# Designing an antibody Fv against a tail assembly protein

The target is a tail assembly protein, or possibly one domain of it: MTDNNQLIVIQQDMRALHYCSRGVREWFRLHELDYGKFLQEGIPAETLLATGDAMAQAVVEVARGRIK

Its site is mostly helical, with exposed arginines, hydrophobic patches and a short loop.

The starting Fv: VH: QVQLLESGGKLVKPGGSLRLSCAASGFLSDDDVMIWIRQAPGKGLEWISYIDLAGDFKIYADSLMGRFTISRDNAKNSLYLQMNSLRTEDTAVYYCARVNPTVDKKTKKIIIDYHWGQGTLVTVSS VL: DIVMTQSPLSLPVTPGEPASISCRSSQSVPKLFGFIYLEWYLQKPGQSPQLLIYLLSNRASGVPDRFSGSGSGTDFTLKISRVEAEDAGVYYCMQVHQDKYTFGGGTKVEIK

The predicted pose of the binder on its target:
Amino acid sequence: MTDNNQLIVIQQDMRALHYCSRGVREWFRLHELDYGKFLQEGIPAETLLATGDAMAQAVVEVARGRIK
Amino acid sequence: QVQLLESGGKLVKPGGSLRLSCAASGFLSDDDVMIWIRQAPGKGLEWISYIDLAGDFKIYADSLMGRFTISRDNAKNSLYLQMNSLRTEDTAVYYCARVNPTVDKKTKKIIIDYHWGQGTLVTVSS
Amino acid sequence: DIVMTQSPLSLPVTPGEPASISCRSSQSVPKLFGFIYLEWYLQKPGQSPQLLIYLLSNRASGVPDRFSGSGSGTDFTLKISRVEAEDAGVYYCMQVHQDKYTFGGGTKVEIK
Repeated sequence: MTDNNQLIVIQQDMRALHYCSRGVREWFRLHELDYGKFLQEGIPAETLLATGDAMAQAVVEVARGRIK
Repeated sequence: QVQLLESGGKLVKPGGSLRLSCAASGFLSDDDVMIWIRQAPGKGLEWISYIDLAGDFKIYADSLMGRFTISRDNAKNSLYLQMNSLRTEDTAVYYCARVNPTVDKKTKKIIIDYHWGQGTLVTVSS
Repeated sequence: DIVMTQSPLSLPVTPGEPASISCRSSQSVPKLFGFIYLEWYLQKPGQSPQLLIYLLSNRASGVPDRFSGSGSGTDFTLKISRVEAEDAGVYYCMQVHQDKYTFGGGTKVEIK
């Protein structure tokens, strides 16, 4: 089994930061990211980090703490 | 283009229950956000509830004290507002609205469209 | 709970003159992903509300450029540079915070 160290961010991580779902949805649209797929499967942290957005970085840190 | 039609408003006694419908003439997708807003006669706008169709995520105004429930029926392309333990202060015109954000690819700006129904009157009186 | 307070409650305006409507939030309105979720609506008599301004300062589709929104923190303003007869109605500000929508009490604009 290949371990790619792929961290998956899920909706729970966004909600832990109290991010408004309307704001997250609109931000996903701005970056051409699939919000529906995110809710079903999550999204790779690498994809969020590639946006360079500080709020995306914050949610990735929440996800890292979750899997510890 | 997209039309919303609220129905089900009528006269009910305090303590009663009523279910409102919001039917969409256009396509509702899991990407949509739907809200209910009400306006008492001669008063301002008051938000009631929010549903994010993608996640079936729902939030209600605290003032409703758990008395209202929002739900959807994808087969009928409709949204419902179940109202229980009705009080005279619930008398209002009830509106549903669809919020459909898009992005203009040229400008990279978020464009927000609201599609409003015409409202349905609920009267709660003894 | 957040409270949105509008002033004035009633605003009589002569056609062609400017109008300004204030909205004050009981708490500072935060940015989410660089956006301030502050909106303005117009409700004409007998009609459903219509969106004028979203994300603080963006005009909704079909809204004339005489309408502008601005502000920060707790203080927000809708300006109409030259009021026209069709601008009569009740104006509402609204904030979205953690998916909760809070409307101001409304400002009735009357054309003299």

Numbering is sequential along each chain. Binder residues are marked VH or VL, and unmarked residues belong to the target. All structures and outcomes here are computed, not measured, so real binding may differ.

## Design 1

Problem: What happens on mutating VH aspartate 31 to leucine and VH aspartate 32 to leucine?

Solution: Predicted affinity falls, and no reliable pose emerges. Leucine cannot keep the salt bridge from VH Asp31 to Arg29, a plausible cost. The starting Fv remains the current lead.

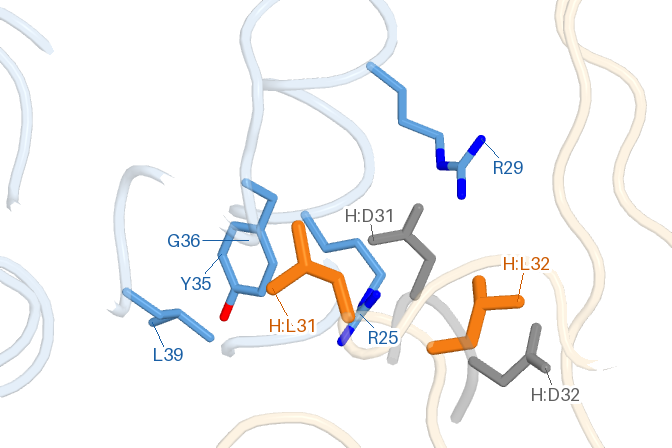
VH Leu31 and VH Leu32 (orange; old side chains gray) are overlaid on the earlier pose beside target Arg25 and Arg29 (blue). Only one of the repeated predictions is pictured each time, with dashes for its possible hydrogen bonds; the text follows the consensus of the predictions, so the two can differ.

## Design 2

Problem: What follows from VH aspartate 30 to histidine and VH tyrosine 114 to phenylalanine?

Solution: Predicted affinity hardly changes, so the current lead stays. VH His30 only grazes Gly36. VH Phe114 lacks tyrosine's hydrogen bond to Arg22, which seems dispensable here.

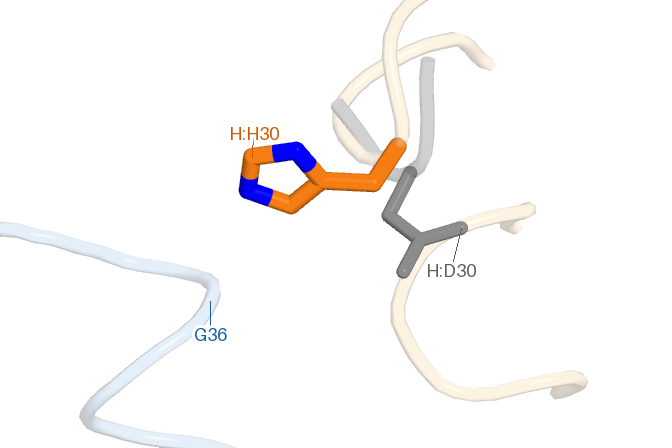
VH aspartate 30 to histidine is shown with Gly36.

## Design 3

Problem: How do VH valine 33 to aspartate, VH alanine 54 to isoleucine, VH isoleucine 111 to aspartate and VL leucine 32 to asparagine fare?

Solution: This design is predicted to bind more tightly and becomes the current lead. VH Asp33 forms a salt bridge to Arg25 as VH Asp52 loses its own. VH Ile54 rests against Leu39, where alanine met Tyr35. VL Asn32 keeps only the Tyr19 and Cys20 contacts, and VH Asp111 makes no lasting contact. Charge pairing and hydrophobic packing may both contribute.

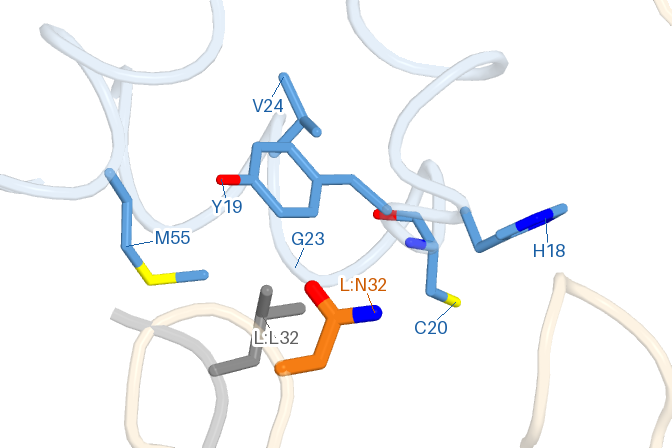
VL leucine 32 to asparagine is shown with Tyr19 and Cys20.

## Design 4

Problem: What about VH proline 101 to aspartate with VH valine 103 to glycine?

Solution: The pair is predicted to be harmful. VH Asp101 puts negative charge beside Glu26, where proline packed, and VH Gly103 gives up valine's contacts with Arg29 and Leu30. Repulsion and lost packing are likely causes.

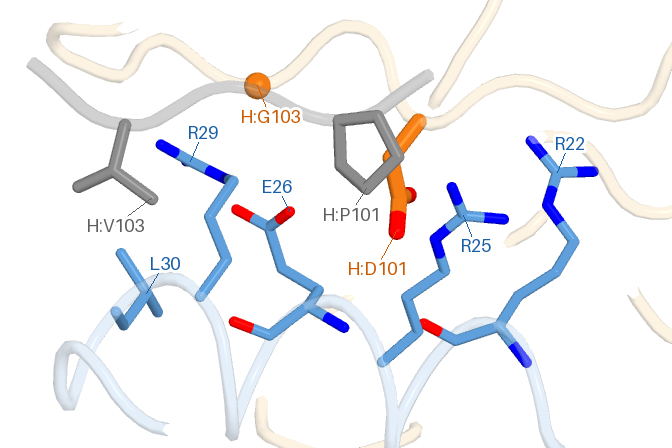
The new VH Asp101 and VH Gly103 appear with Glu26, Arg29 and Leu30.

## Design 5

Problem: What comes of VH proline 101 to tryptophan, VH lysine 105 to histidine, VL phenylalanine 35 to tryptophan and VL tyrosine 37 to asparagine?

Solution: Predicted affinity decreases. Both tryptophans touch Glu26, but VL Asn37 loses the ring's contacts with Arg22, Gly23 and Glu26, which may outweigh the new packing.

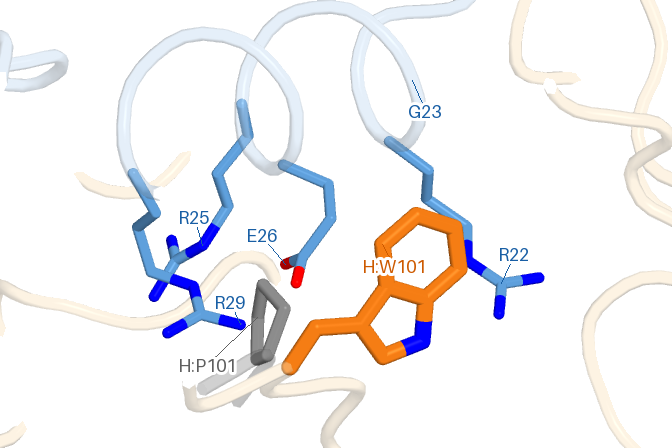
VH proline 101 to tryptophan is drawn with Arg22 and Glu26.

## Design 6

Problem: How does the Fv respond to VH phenylalanine 57 to glutamine, VH proline 101 to tryptophan, VH valine 103 to tyrosine and VL glutamine 98 to tyrosine?

Solution: It is predicted to bind more weakly, and its placement is uncertain. Removing the VH Phe57 ring from Arg15 or crowding the helix around Arg29 could be responsible.

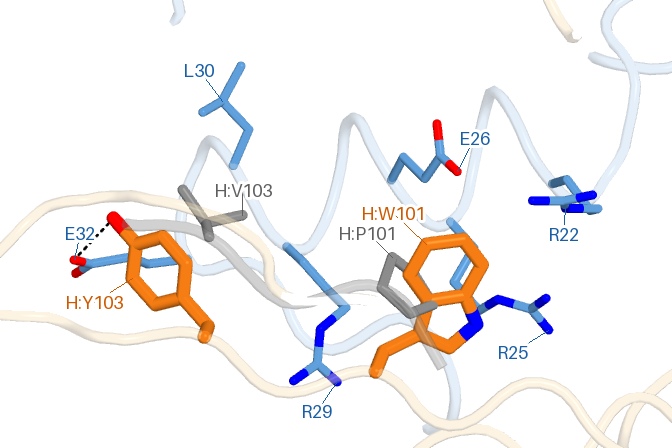
The new VH Trp101 and VH Tyr103 appear with Glu26 and Arg29.

## Design 7

Problem: What results from VH aspartate 30 to serine, VL asparagine 32 to phenylalanine, VL tyrosine 37 to phenylalanine and VL glutamine 98 to aspartate?

Solution: The set is predicted to be harmless but is not kept. VH Ser30 drops a salt bridge to Arg29. VL Phe37 loses the hydrogen bond to Glu26 yet preserves the packing, suggesting that the ring matters more than its hydroxyl.

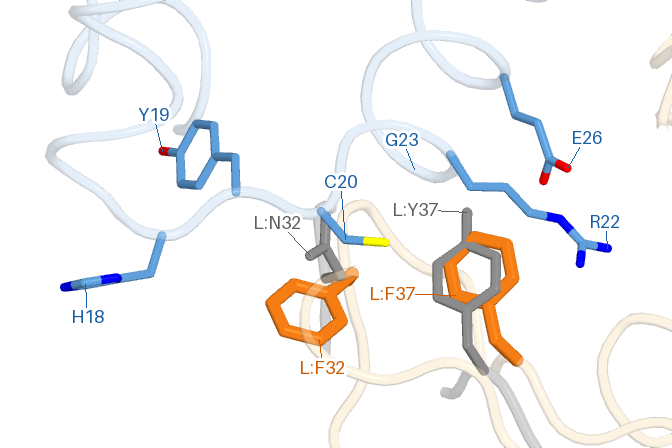
The new VL Phe32 and VL Phe37 appear with Cys20, Arg22 and Glu26.

## Design 8

Problem: What do VH aspartate 32 to glutamine and VL valine 96 to glutamate do?

Solution: Predicted affinity falls sharply, with no dependable pose. Both original residues only brush the target, so contacts do not explain the size of the drop.

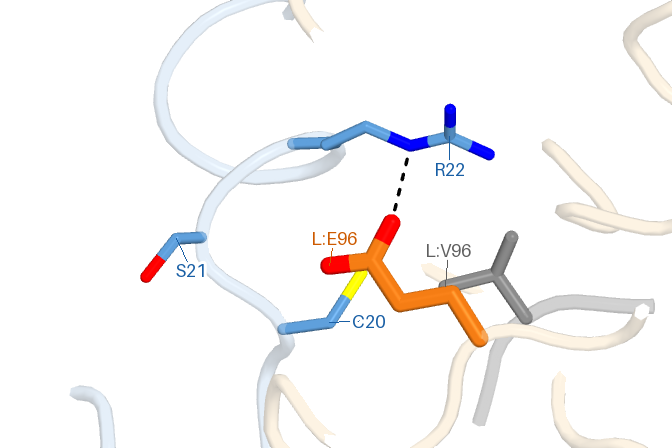
VL valine 96 to glutamate is shown with Cys20, Ser21 and Arg22.

## Design 9

Problem: How do VH isoleucine 110 to valine and VL asparagine 32 to leucine fare?

Solution: The predicted effect is negative. The shorter VH Val110 no longer reaches Glu26, while VL Leu32 trades Cys20 for Met55. VH Asp30 also loses its salt bridge to Arg29, leaving several possible causes.

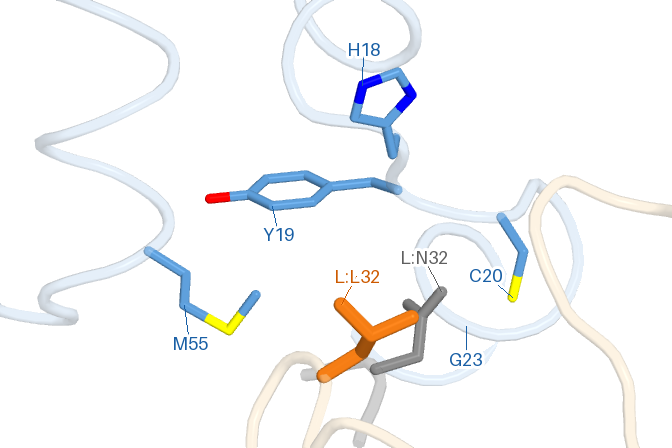
VL asparagine 32 to leucine is drawn with Tyr19, Cys20 and Met55.

## Design 10

Problem: What about VH aspartate 52 to asparagine with VL tyrosine 37 to phenylalanine?

Solution: Predicted affinity rises, making this the current lead. VH Asn52 hydrogen-bonds to Gln11, which aspartate only grazed, and VH Asp56 joins in. An amide can both donate and accept hydrogen bonds, which may suit this partner. VL Phe37 leaves Glu26 and lies against Cys20, Arg22 and Gly23. Neither mutation is tested alone.

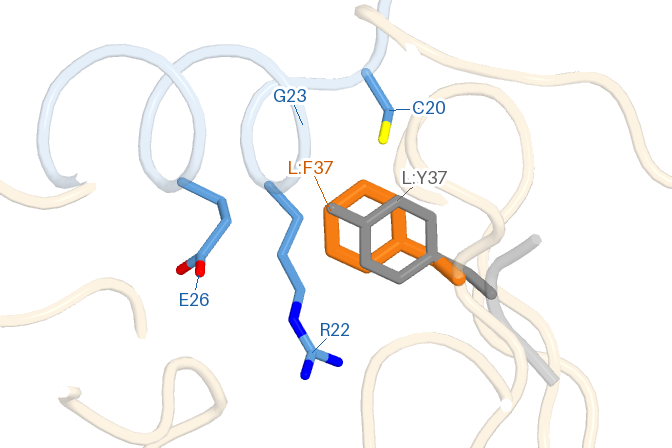
VL tyrosine 37 to phenylalanine is shown with Cys20, Arg22, Gly23 and Glu26.

## Design 11

Problem: What follows from VH aspartate 33 to leucine and VH lysine 105 to leucine?

Solution: The design is predicted to bind much more weakly. VH Leu33 touches Arg22 and Arg25 but forfeits the Arg25 salt bridge, and VH Leu105 meets Glu32. Nonpolar side chains are probably poor partners for these charges.

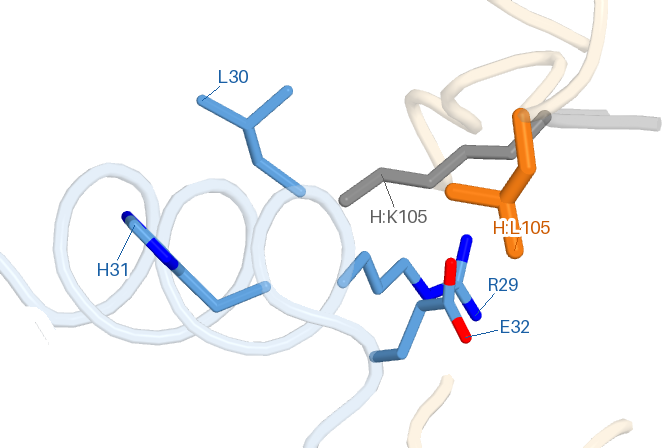
VH lysine 105 to leucine is drawn with Arg29 and Glu32.

## Design 12

Problem: What comes of VH tyrosine 50 to histidine and VL phenylalanine 33 to alanine?

Solution: Predicted affinity decreases. VL Ala33 cannot reach Tyr19, Val24 or Trp27, much of the hydrophobic patch that phenylalanine covered. VH His50 loses the hydrogen bond to Ser21. Either loss could matter.

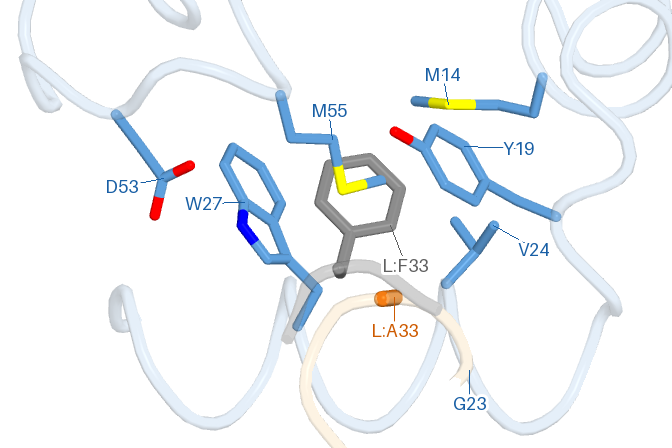
VL phenylalanine 33 to alanine is shown with Tyr19, Val24, Trp27 and Met55.

## Design 13

Problem: What results from VH tyrosine 50 to leucine, VH lysine 105 to threonine, VL phenylalanine 37 to tyrosine and VL glutamate 39 to aspartate?

Solution: The predicted effect is strongly negative. VL Asp39 still pairs with Arg22, but VH Leu50 cannot hydrogen-bond to Ser21. The pose shifts, separating VH Ile54 from Leu39 and Gln40, and VH Asp56 from Gln11. This wider disruption may explain the drop.

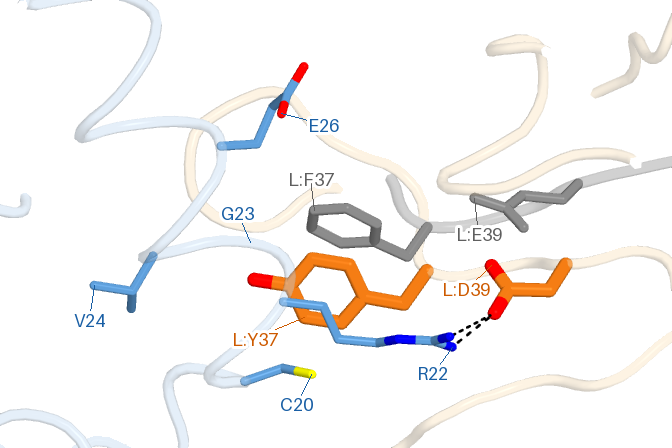
The new VL Tyr37 and VL Asp39 appear with Cys20 and Arg22.

## Design 14

Problem: What do VH tyrosine 50 to methionine and VH leucine 53 to methionine do?

Solution: They are predicted to be harmful. VH Met53 adds contacts with Tyr35 and Gly36, but VH Met50 loses Ser21. Every design replacing VH Tyr50 fares worse, hinting that its hydrogen bond matters, although other mutations always accompany the change.

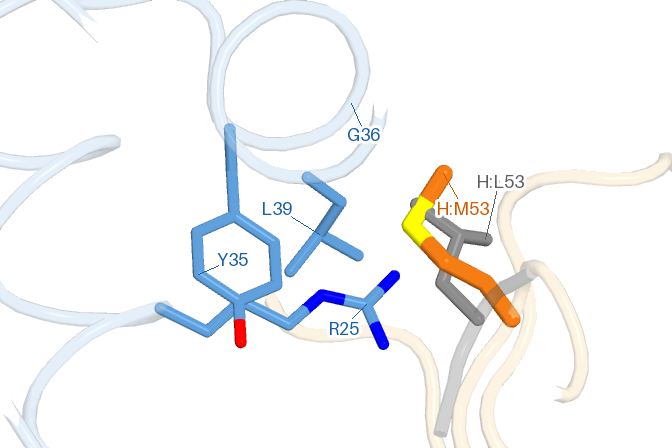
VH leucine 53 to methionine is drawn with Tyr35, Gly36 and Leu39.

## Design 15

Problem: How do VH leucine 53 to proline and VL histidine 97 to arginine fare?

Solution: Predicted affinity increases, and this becomes the current lead. VH Pro53 touches Leu39 as leucine did, VL Arg97 has no stable contact, and VH Ile110 now meets Arg29. The contacts offer no clear explanation, though proline might stiffen its loop.

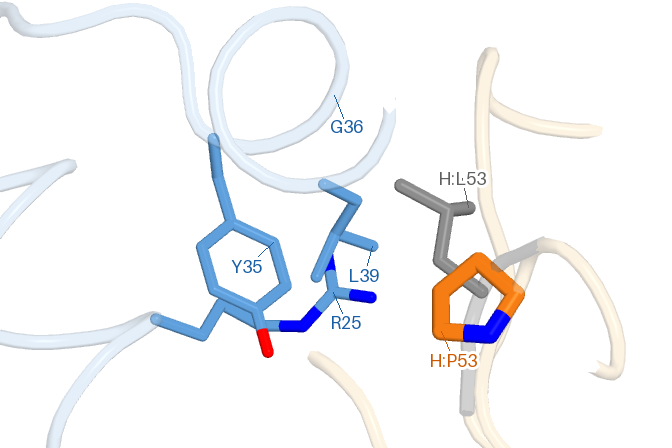
VH leucine 53 to proline is shown with Tyr35 and Leu39.

## Design 16

Problem: What about VH valine 99 to tryptophan with VH isoleucine 110 to valine?

Solution: Predicted affinity falls. VH Trp99 presses against Arg22 and Arg25, where valine only skimmed Arg22, and VH Asn100 loses contact with Arg25. VH Val110 still meets Arg29. The large ring may displace its neighbour.

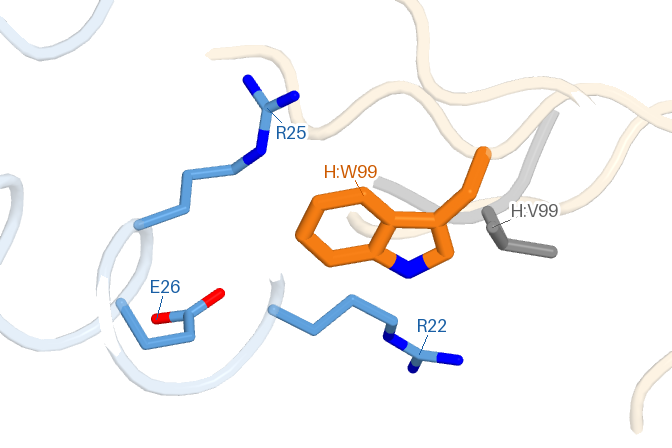
VH valine 99 to tryptophan is drawn with Arg22 and Arg25.

## Design 17

Problem: What follows from VH aspartate 104 to lysine and VH isoleucine 110 to valine?

Solution: The predicted effect is neutral, and the current lead stays. VH Lys104, like aspartate, makes no lasting contact, and VH Val110 keeps Arg29. This points to tryptophan as the likelier problem in design 16.

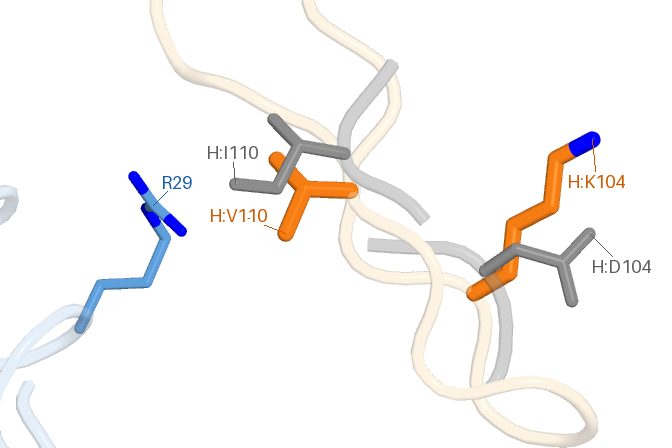
The new VH Lys104 and VH Val110 appear with Arg29.

## What the predictions favor

The best overall is design 15: VH: QVQLLESGGKLVKPGGSLRLSCAASGFLSDDDDMIWIRQAPGKGLEWISYINPIGDFKIYADSLMGRFTISRDNAKNSLYLQMNSLRTEDTAVYYCARVNPTVDKKTKKIDIDYHWGQGTLVTVSS VL: DIVMTQSPLSLPVTPGEPASISCRSSQSVPKNFGFIFLEWYLQKPGQSPQLLIYLLSNRASGVPDRFSGSGSGTDFTLKISRVEAEDAGVYYCMQVRQDKYTFGGGTKVEIK

It combines the mutations of designs 3, 10 and 15, has a confidently modelled interface, and is predicted to bind far more tightly than the start.

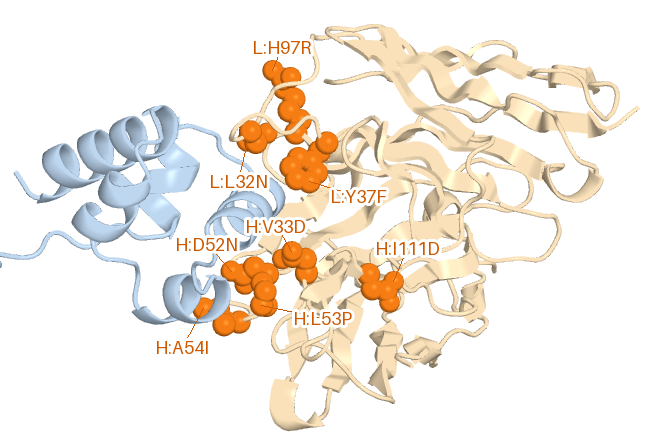
The final complex shows the target in pale blue, the binder in pale orange and mutated side chains as orange spheres.

The predictions favor acids facing the central arginines: VH Asp31 and VH Asp33 at Arg25, and VL Glu39 at Arg22. They also favor aromatic packing, with VL Phe33 over Tyr19, Val24, Trp27 and Met55, VL Phe37 beside Gly23, and VH Phe57 on Arg15. Nonpolar VH Pro53 and VH Ile54 cover Leu39.

Polar groups complete the interface. VH Asn52 and VH Asp56 hydrogen-bond to Gln11, VL Asn32 to the Cys20 backbone, and VL Asp99 to Ser21. VH Tyr50 also seems worth keeping.

Because the mutations come in groups, individual roles remain inferences. The predictions discourage adding negative charge beside Glu26, swapping arginine-facing acids for leucine, removing the VL rings around Gly23, and placing tryptophan at VH position 99 or 101.